# Changing a nanobody against FliJ, residue by residue

Our target was the flagellar export protein FliJ, from Bacillaceae.

Target sequence: MNGYETLNKLLQIKKNEMEEYQVAYNRAQDFFESVATDLYDLLKEKEELFASQQDKMKKGLQVEMLRQFHNYEATLISKEEKVQLKVHQARTNMQKKQEQLKAAHTEVKKYEKLIEHRKKEMKDAELHKETNFLDEISVQQYARSNQG

Starting nanobody, numbered sequentially along the chain rather than by an antibody scheme: QVQLQESGGGLVQAGGSLRLSCAASGGTFSPNTMGWFRQAPGKEREFVAASRRIGGRTYYADSVRGRFTISRDNAKNTVYLEMNSLKPEDTAVYYCAAAAVYPIDPLPISEYEFWGQGTQVTVSS

Computed backbone of the complex, before any changes:
């Protein structure tokens, strides 16, 4: 009786832990998607800068504008490197949270099986007690009828 | 070289609305991100909202989310802040700000290179 209630309490604790890991995984996934979008948009800005440079070269690009394009591009490349690192770190963190959630699910399944096994043990013990009582009555009845 | 000109500030009663605008001019490049910061008396300048040129994503401080709407007209290099359900706590000088190159995080004040002179918004009780 008390062990069965203890297992149910432990299962609830494990389910609560699983829900916490689910929230953490969802937040990590959202963050990864955010930084991936940053990378995509930054690459689009680089593409637009290149197109603008080509268009202005057709119209006679001044030396000062060429220097400005170069500086702008260098800044974008530096930012791209930083964002690519953030994407990598976010992916790694998301994968870590996914593995933690997976482990938590496995723990919940283990406790569910333990509870199912405990229920069967208790049910079988109840049946065994009932069967022994009925057998004991039958032996006494048989012994009396043979004295006869 | 980028110059920012704000307009639309004023006095309004609590619950009222105002629309701020800010036009960018004078630069070789259209700014990647334009936005708004505000500074109440005795407090630090704080982020309000920002809009990116590419992709159109917008960002809001938690204190204004759902009440303020930022929008941007890329052809005019102009950003707008529609302020609804105004509270006395929104009283501040509102500054337009711009970041020329893609800010990885558009919330920190340090990402913004160009600033307007500010426009006063006063919300009375």
């Amino acid at each position: 009786m008390n062990g069965y209630e203890t297992l149910n309490k432990l299962l609830q604790i494990k389910k609560n832990e699983m829900e916490e890991y689910q929230v953490a995984y969802n937040r990590a996934q959202d963050f990864f998607e955010s930084v991936a979008t940053d990378l995509y948009d930054l690459l689009k800005e680089k593409e637009e800068l290149f197109a603008s440079q080509q268009d202005k070269m057709k119209k006679g690009l001044q030396v000062e504008m060429l220097r400005q394009f170069h500086n702008y591009e260098a800044t974008l490349i530096s930012k791209e490197e930083k964002v690519q690192l953030k994407v990598h770190q976010a992916r790694t963190n998301m994968q870590k949270k996914q593995e933690q959630l997976k482990a938590a699910h496995t723990e919940v399944k283990k406790y569910e099986k333990l509870i199912e096994h405990r229920k069967k043990e208790m049910k079988d013990a109840e049946l065994h007690k009932e069967t022994n009582f009925l057998d004991e009555i039958s032996v006494q009845q048989y012994a009396r009828s043979n004295q006869g | 070289q980028v110059q920012l000109q704000e307009s639309g500030g004023g006095l309004v009663q609590a619950g009222g609305s105002l629309r701020l605008s800010c036009a960018a001019s004078g630069g070789t490049f259209s700014p990647n991100t334009m936005g708004w910061f505000r500074q109440a008396p005795g407090k630090e300048r704080e982020f309000v909202a920002a809009s990116r040129r590419i992709g159109g994503r917008t960002y809001y401080a938690d204190s204004v989310r759902g009440r303020f709407t930022i929008s941007r007209d890329n052809a005019k290099n102009t950003v707008y802040l529609e302020m609804n359900s105004l509270k006395p706590e929104d009283t501040a000088v509102y500054y337009c700000a711009a970041a020329a190159v893609y800010p990885i995080d558009p919330l920190p004040i340090s990402e913004y290179e160009f600033w307007g002179q500010g426009t006063q918004v006063t919300v009375s009780s």

Every structure and every effect on binding that I describe came from a computer prediction, and none was measured at the bench.

## Round 1: T28I

We began in CDR1 with T28I. The binder's threonine had been making a hydrogen bond to Q68 of the target.

The change left the binder's predicted hold tighter than at the start, so this became the parent sequence. I28 lay against the target's Q68, F69 and Y72. Nearby, binder A100 traded its backbone hydrogen bond to Y72 for a packing contact, while binder R57 and V101 lost their packing against target T37 and K79, respectively. My reading is that covering an aromatic patch with hydrocarbon was worth more than an exposed hydrogen bond.

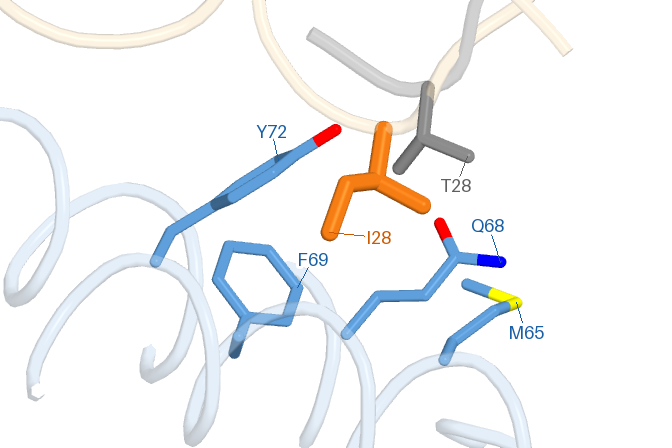
T28I, with the old side chain in gray, the new one in orange, and target residues M65, Q68, F69 and Y72 in blue. Here and below, any dashes link polar atoms that lie close in one sampled model; the description keeps to bonds found in a majority of the models.

## Round 2: R53Y

In CDR2, R53Y put an aromatic ring in place of an arginine that formed a salt bridge with the target's E48.

If I had to sum up the prediction for R53Y in a word, it'd be worse, and by a long way. The binder could no longer be placed reliably on FliJ, so there were no new contacts to trust. Tyrosine carries no positive charge, and losing the pairing with E48 was the likely cost.

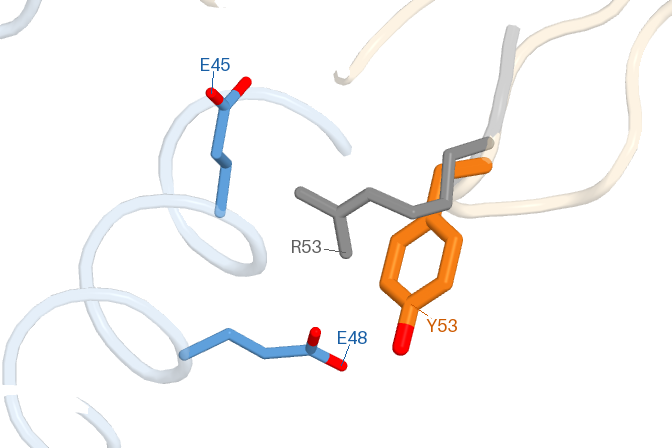
R53Y beside target residues E45 and E48.

## Round 3: I104K

I104K took us to CDR3, where the binder's isoleucine rested against K79, K82 and V83 of the target.

Predicted binding after I104K was far worse than that of the parent sequence, and no dependable arrangement of the complex emerged. Remember that a lysine has a long, greasy stem beneath its charge. Isoleucine probably made use of those stems on the target, whereas another lysine would have brought positive charge into an already positive patch.

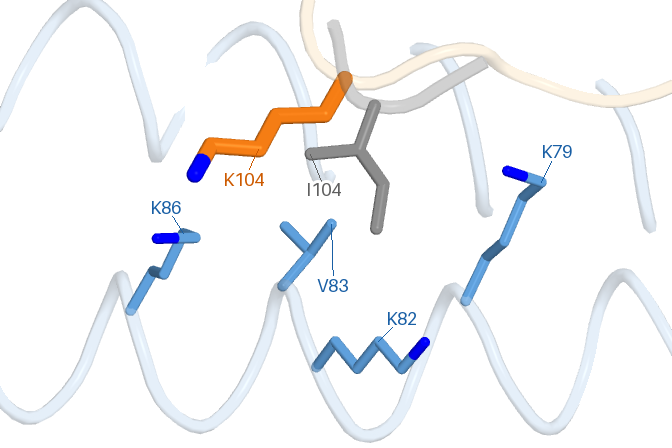
I104K with the target's K79, K82, V83 and K86.

## Round 4: R57Y

Back in CDR2, R57Y replaced an arginine that made salt bridges to the target's D38 and D41.

This left the modelled grip on FliJ much looser than the parent's, with the binder's position uncertain. Those aspartates sat about a helical turn apart, a spacing that suits the broad, charged tip of arginine. A neutral tyrosine presumably could not stand in for it.

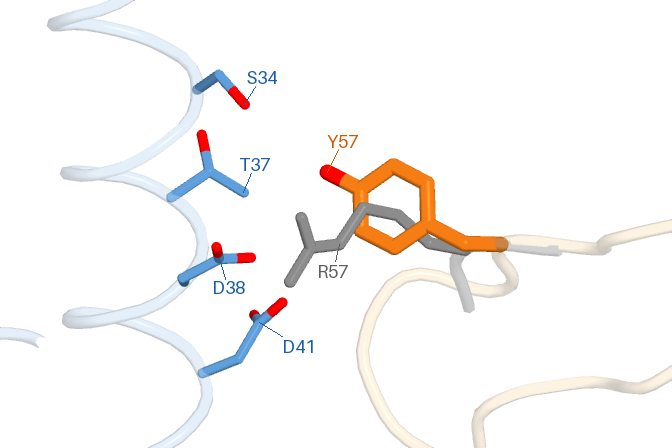
R57Y alongside target residues S34, T37, D38 and D41.

## Round 5: N32Q

N32Q kept an amide in CDR1 and lengthened its side chain by one carbon. The asparagine had touched the target's E45 and hydrogen-bonded to it.

In a word, the computed verdict was worse, and the drop was large. No trustworthy complex came out of the prediction. Since the chemical group was the same, I suspect that size mattered, with little room for extra length beside E45.

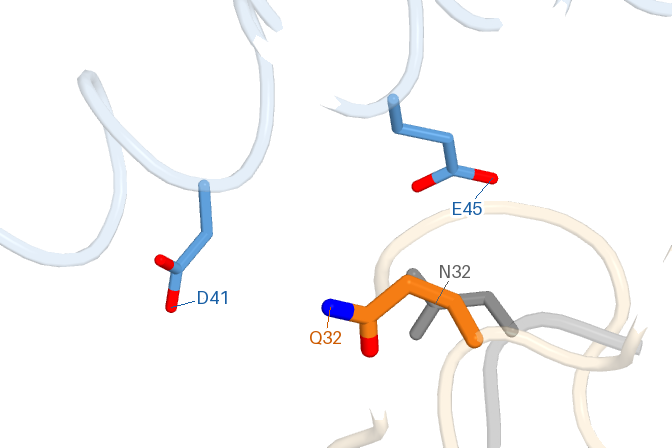
N32Q near D41 and E45 of the target.

## Round 6: I54R

I54R changed a CDR2 isoleucine that nestled among the target's D41, K44, E45 and E48.

Binding after I54R was expected to be much weaker than the parent's. The arginine did form a salt bridge with E48, but it also lay against K44, bringing like charges close together. That repulsion, along with the lost packing, may have outweighed the new bridge. So a mostly acidic neighborhood was not automatically a good home for arginine.

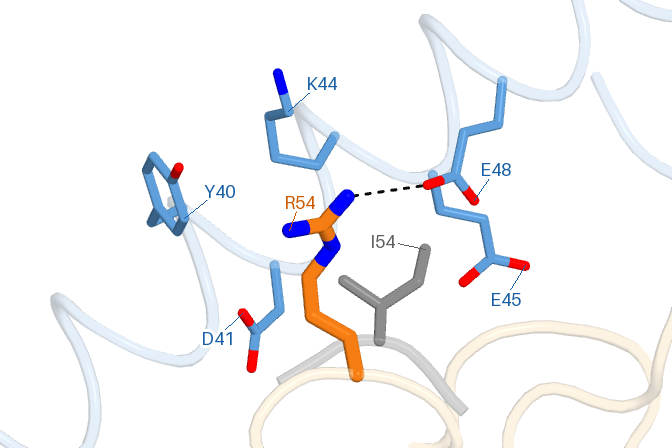
I54R among target residues Y40, D41, K44, E45 and E48.

## Round 7: I104Y

I104Y revisited the CDR3 isoleucine that leaned on target K79, K82 and V83, this time with an uncharged ring.

The change left the predicted hold far looser than that of the parent sequence, and the binder found no convincing placement. Charge alone therefore could not explain this position. Both lysine and tyrosine are longer than isoleucine and have polar ends, which suggested a preference for something compact and nonpolar.

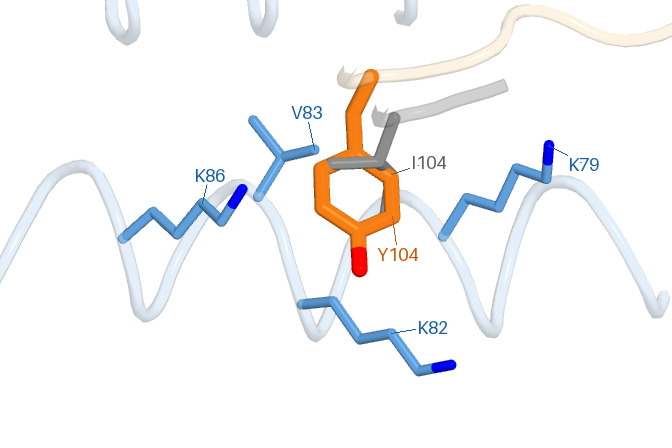
I104Y next to target residues K79, K82, V83 and K86.

## Round 8: N32R

N32R put a positive charge in CDR1, where the asparagine hydrogen-bonded to the target's negatively charged E45.

My one word for this prediction would be worse, and heavily so. You might have imagined a salt bridge, but the complex was too uncertain to show one. As with glutamine, the side chain may simply have been too long for the space.

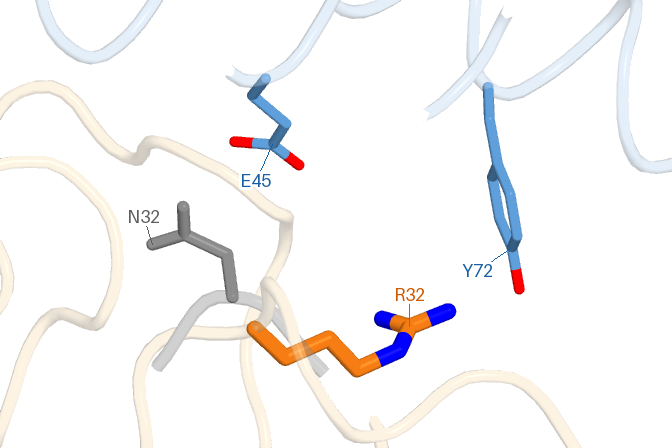
N32R, with the variant laid onto the earlier design's pose, beside target residues E45 and Y72.

## Round 9: G55D

G55D added a side chain in CDR2, at a glycine that only grazed the target's D41.

Computed binding after G55D fell far below that of the parent sequence, with no reliable docking geometry. Repulsion from D41 could have contributed. But glycine also allows tight turns and close approaches, so the loop may have had trouble accepting a side chain at all.

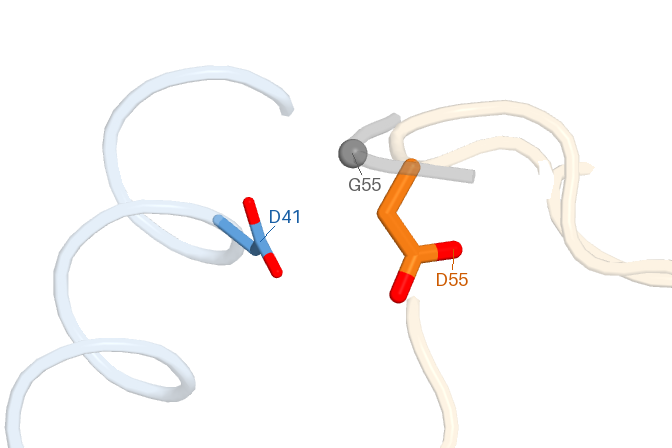
G55D and the target's D41.

## Round 10: Y102V

Y102V swapped a CDR3 tyrosine for a small, branched residue. The tyrosine had hydrogen-bonded to target D38 and lain against D38 and L42, while its backbone bonded to target E45 and K79.

Y102V left the expected grip much looser than the parent's, and where the binder sat became unclear. Valine probably lacked the reach to fill the same space, and it had no polar tip to offer D38.

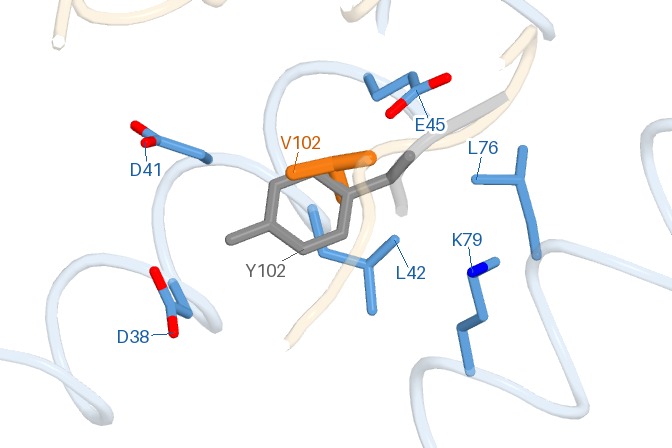
Y102V with target residues D38, D41, L42, E45, L76 and K79.

## Round 11: I28D

I28D put an acid in place of the CDR1 isoleucine that covered the target's Q68, F69 and Y72.

If I had to give the modelled result one word, it'd be worse. The binder adopted a different pose, in which D28 formed a salt bridge with the target's K15. I took this as further evidence that the aromatic patch preferred a nonpolar partner, since a carboxylate is costly to bury against such rings.

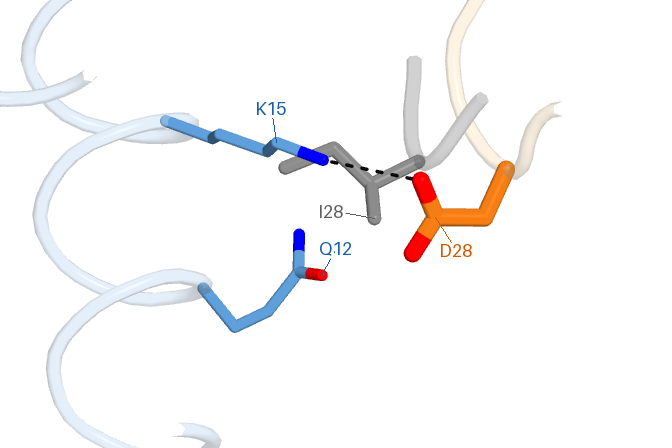
I28D, with the old binder laid onto the new pose, near target residues Q12 and K15.

## Round 12: G55F

G55F brought a large, uncharged ring to the CDR2 position where glycine just brushed target D41.

Binding after G55F was predicted to be far poorer than the parent's, and the complex had no well-defined arrangement. With both an acid and a hydrophobe faring badly, the simplest inference was that glycine's small size or backbone freedom mattered. Its slight contact did not explain the loss.

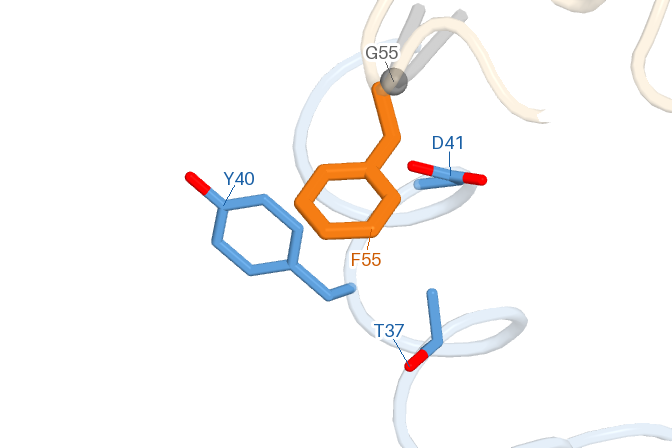
G55F beside the target's T37, Y40 and D41.

## Round 13: V101D

V101D introduced a negative charge in CDR3, where valine sat against the target's Y72, T75 and L76.

The change left the computed hold far looser than that of the parent sequence. D101 gained a salt bridge to target K79 and still touched Y72 and T75, but it let go of L76 and the pose shifted. Binder I28 and A100 both came off target Y72, and binder I54 came off target D41. Apparently the new charge pair could not pay for disturbed packing across the interface.

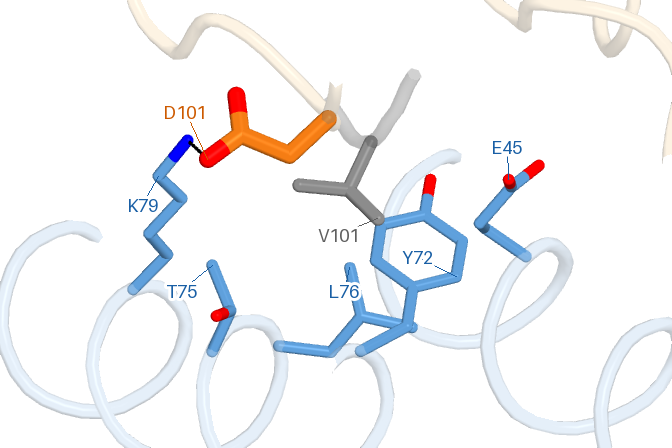
V101D among target residues E45, Y72, T75, L76 and K79.

## Round 14: Y102R

Y102R returned to the CDR3 tyrosine that hydrogen-bonded to target D38 and rested on D38 and L42.

Summed up in a word, the prediction was worse, though the fall was smaller than with valine. R102 formed salt bridges with target D38 and D41, lay against D41 and L42, and kept the backbone bonds to E45 and K79. Binder V101 even regained contact with K79. These contacts did not explain the decline, although a rigid ring may have filled the site better than a flexible chain.

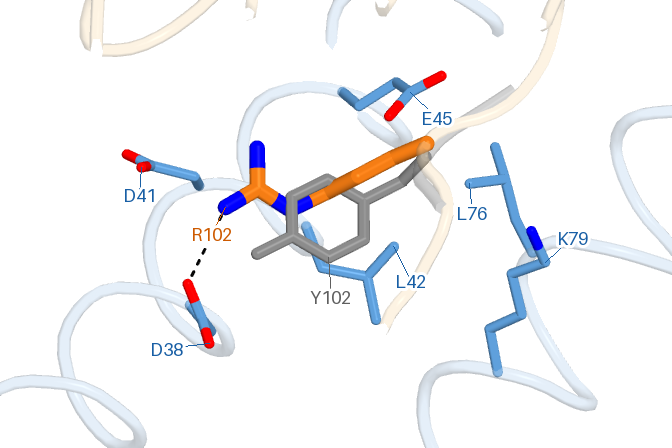
Y102R alongside the target's D38, D41, L42, E45, L76 and K79.

## Round 15: N32S

The parent sequence still carried only T28I when N32S shortened the CDR1 residue that touched and hydrogen-bonded to target E45.

Predicted binding after N32S was better than that of the parent sequence, and the change was kept. S32 preserved the hydrogen bond to E45 without pressing against that residue. Taken with glutamine and arginine, this suggested a tight spot where a small donor could make the bond with less crowding.

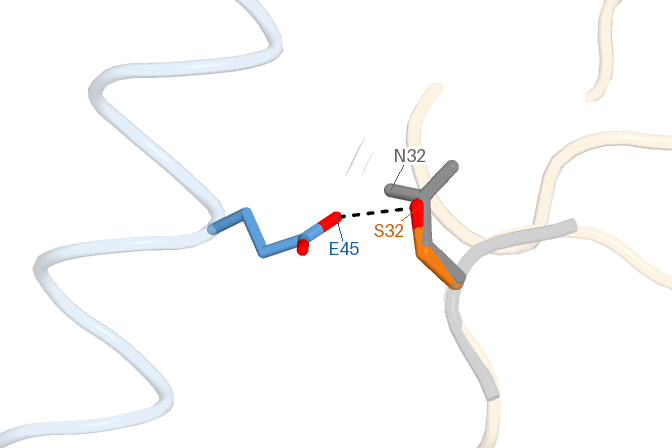
N32S next to target residue E45.

## The design with T28I/N32S

The best design overall carried T28I/N32S, both in CDR1. It was predicted to bind far better than the starting nanobody, with moderate confidence in the modelled interface.

Final sequence: QVQLQESGGGLVQAGGSLRLSCAASGGIFSPSTMGWFRQAPGKEREFVAASRRIGGRTYYADSVRGRFTISRDNAKNTVYLEMNSLKPEDTAVYYCAAAAVYPIDPLPISEYEFWGQGTQVTVSS

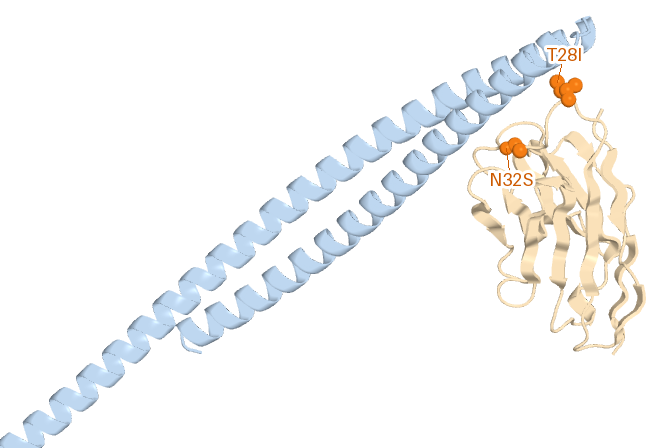
The whole final complex, with FliJ in pale blue, the binder in pale orange, and the side chains changed by T28I/N32S as orange spheres.

So what did this helical surface want from a binder? The predictions favored nonpolar side chains around the target's Y72, with binder I28 on M65, Q68, F69 and Y72, and binder V101 on Y72, T75 and L76. They also favored isoleucine at binder positions 54 and 104, even among charged neighbors.

Along the target's acidic stretch, they favored binder R53 facing E48, R57 facing D38 and D41, a small hydrogen-bond donor at 32 facing E45, and Y102 reaching D38 and L42. Binder position 55 did best as glycine. The binder's F29 and A100 added packing, and its E111 paired with target K79, but none of those was varied.

The predictions argued against lengthening residue 32, adding a side chain at 55, trading either interface arginine for tyrosine, giving up the ring at 102, or putting a long, polar-tipped residue at 104. Above all, they argued against exchanging good packing for charge: new salt bridges appeared at binder positions 28, 54, 101 and 102, and each time predicted binding got worse.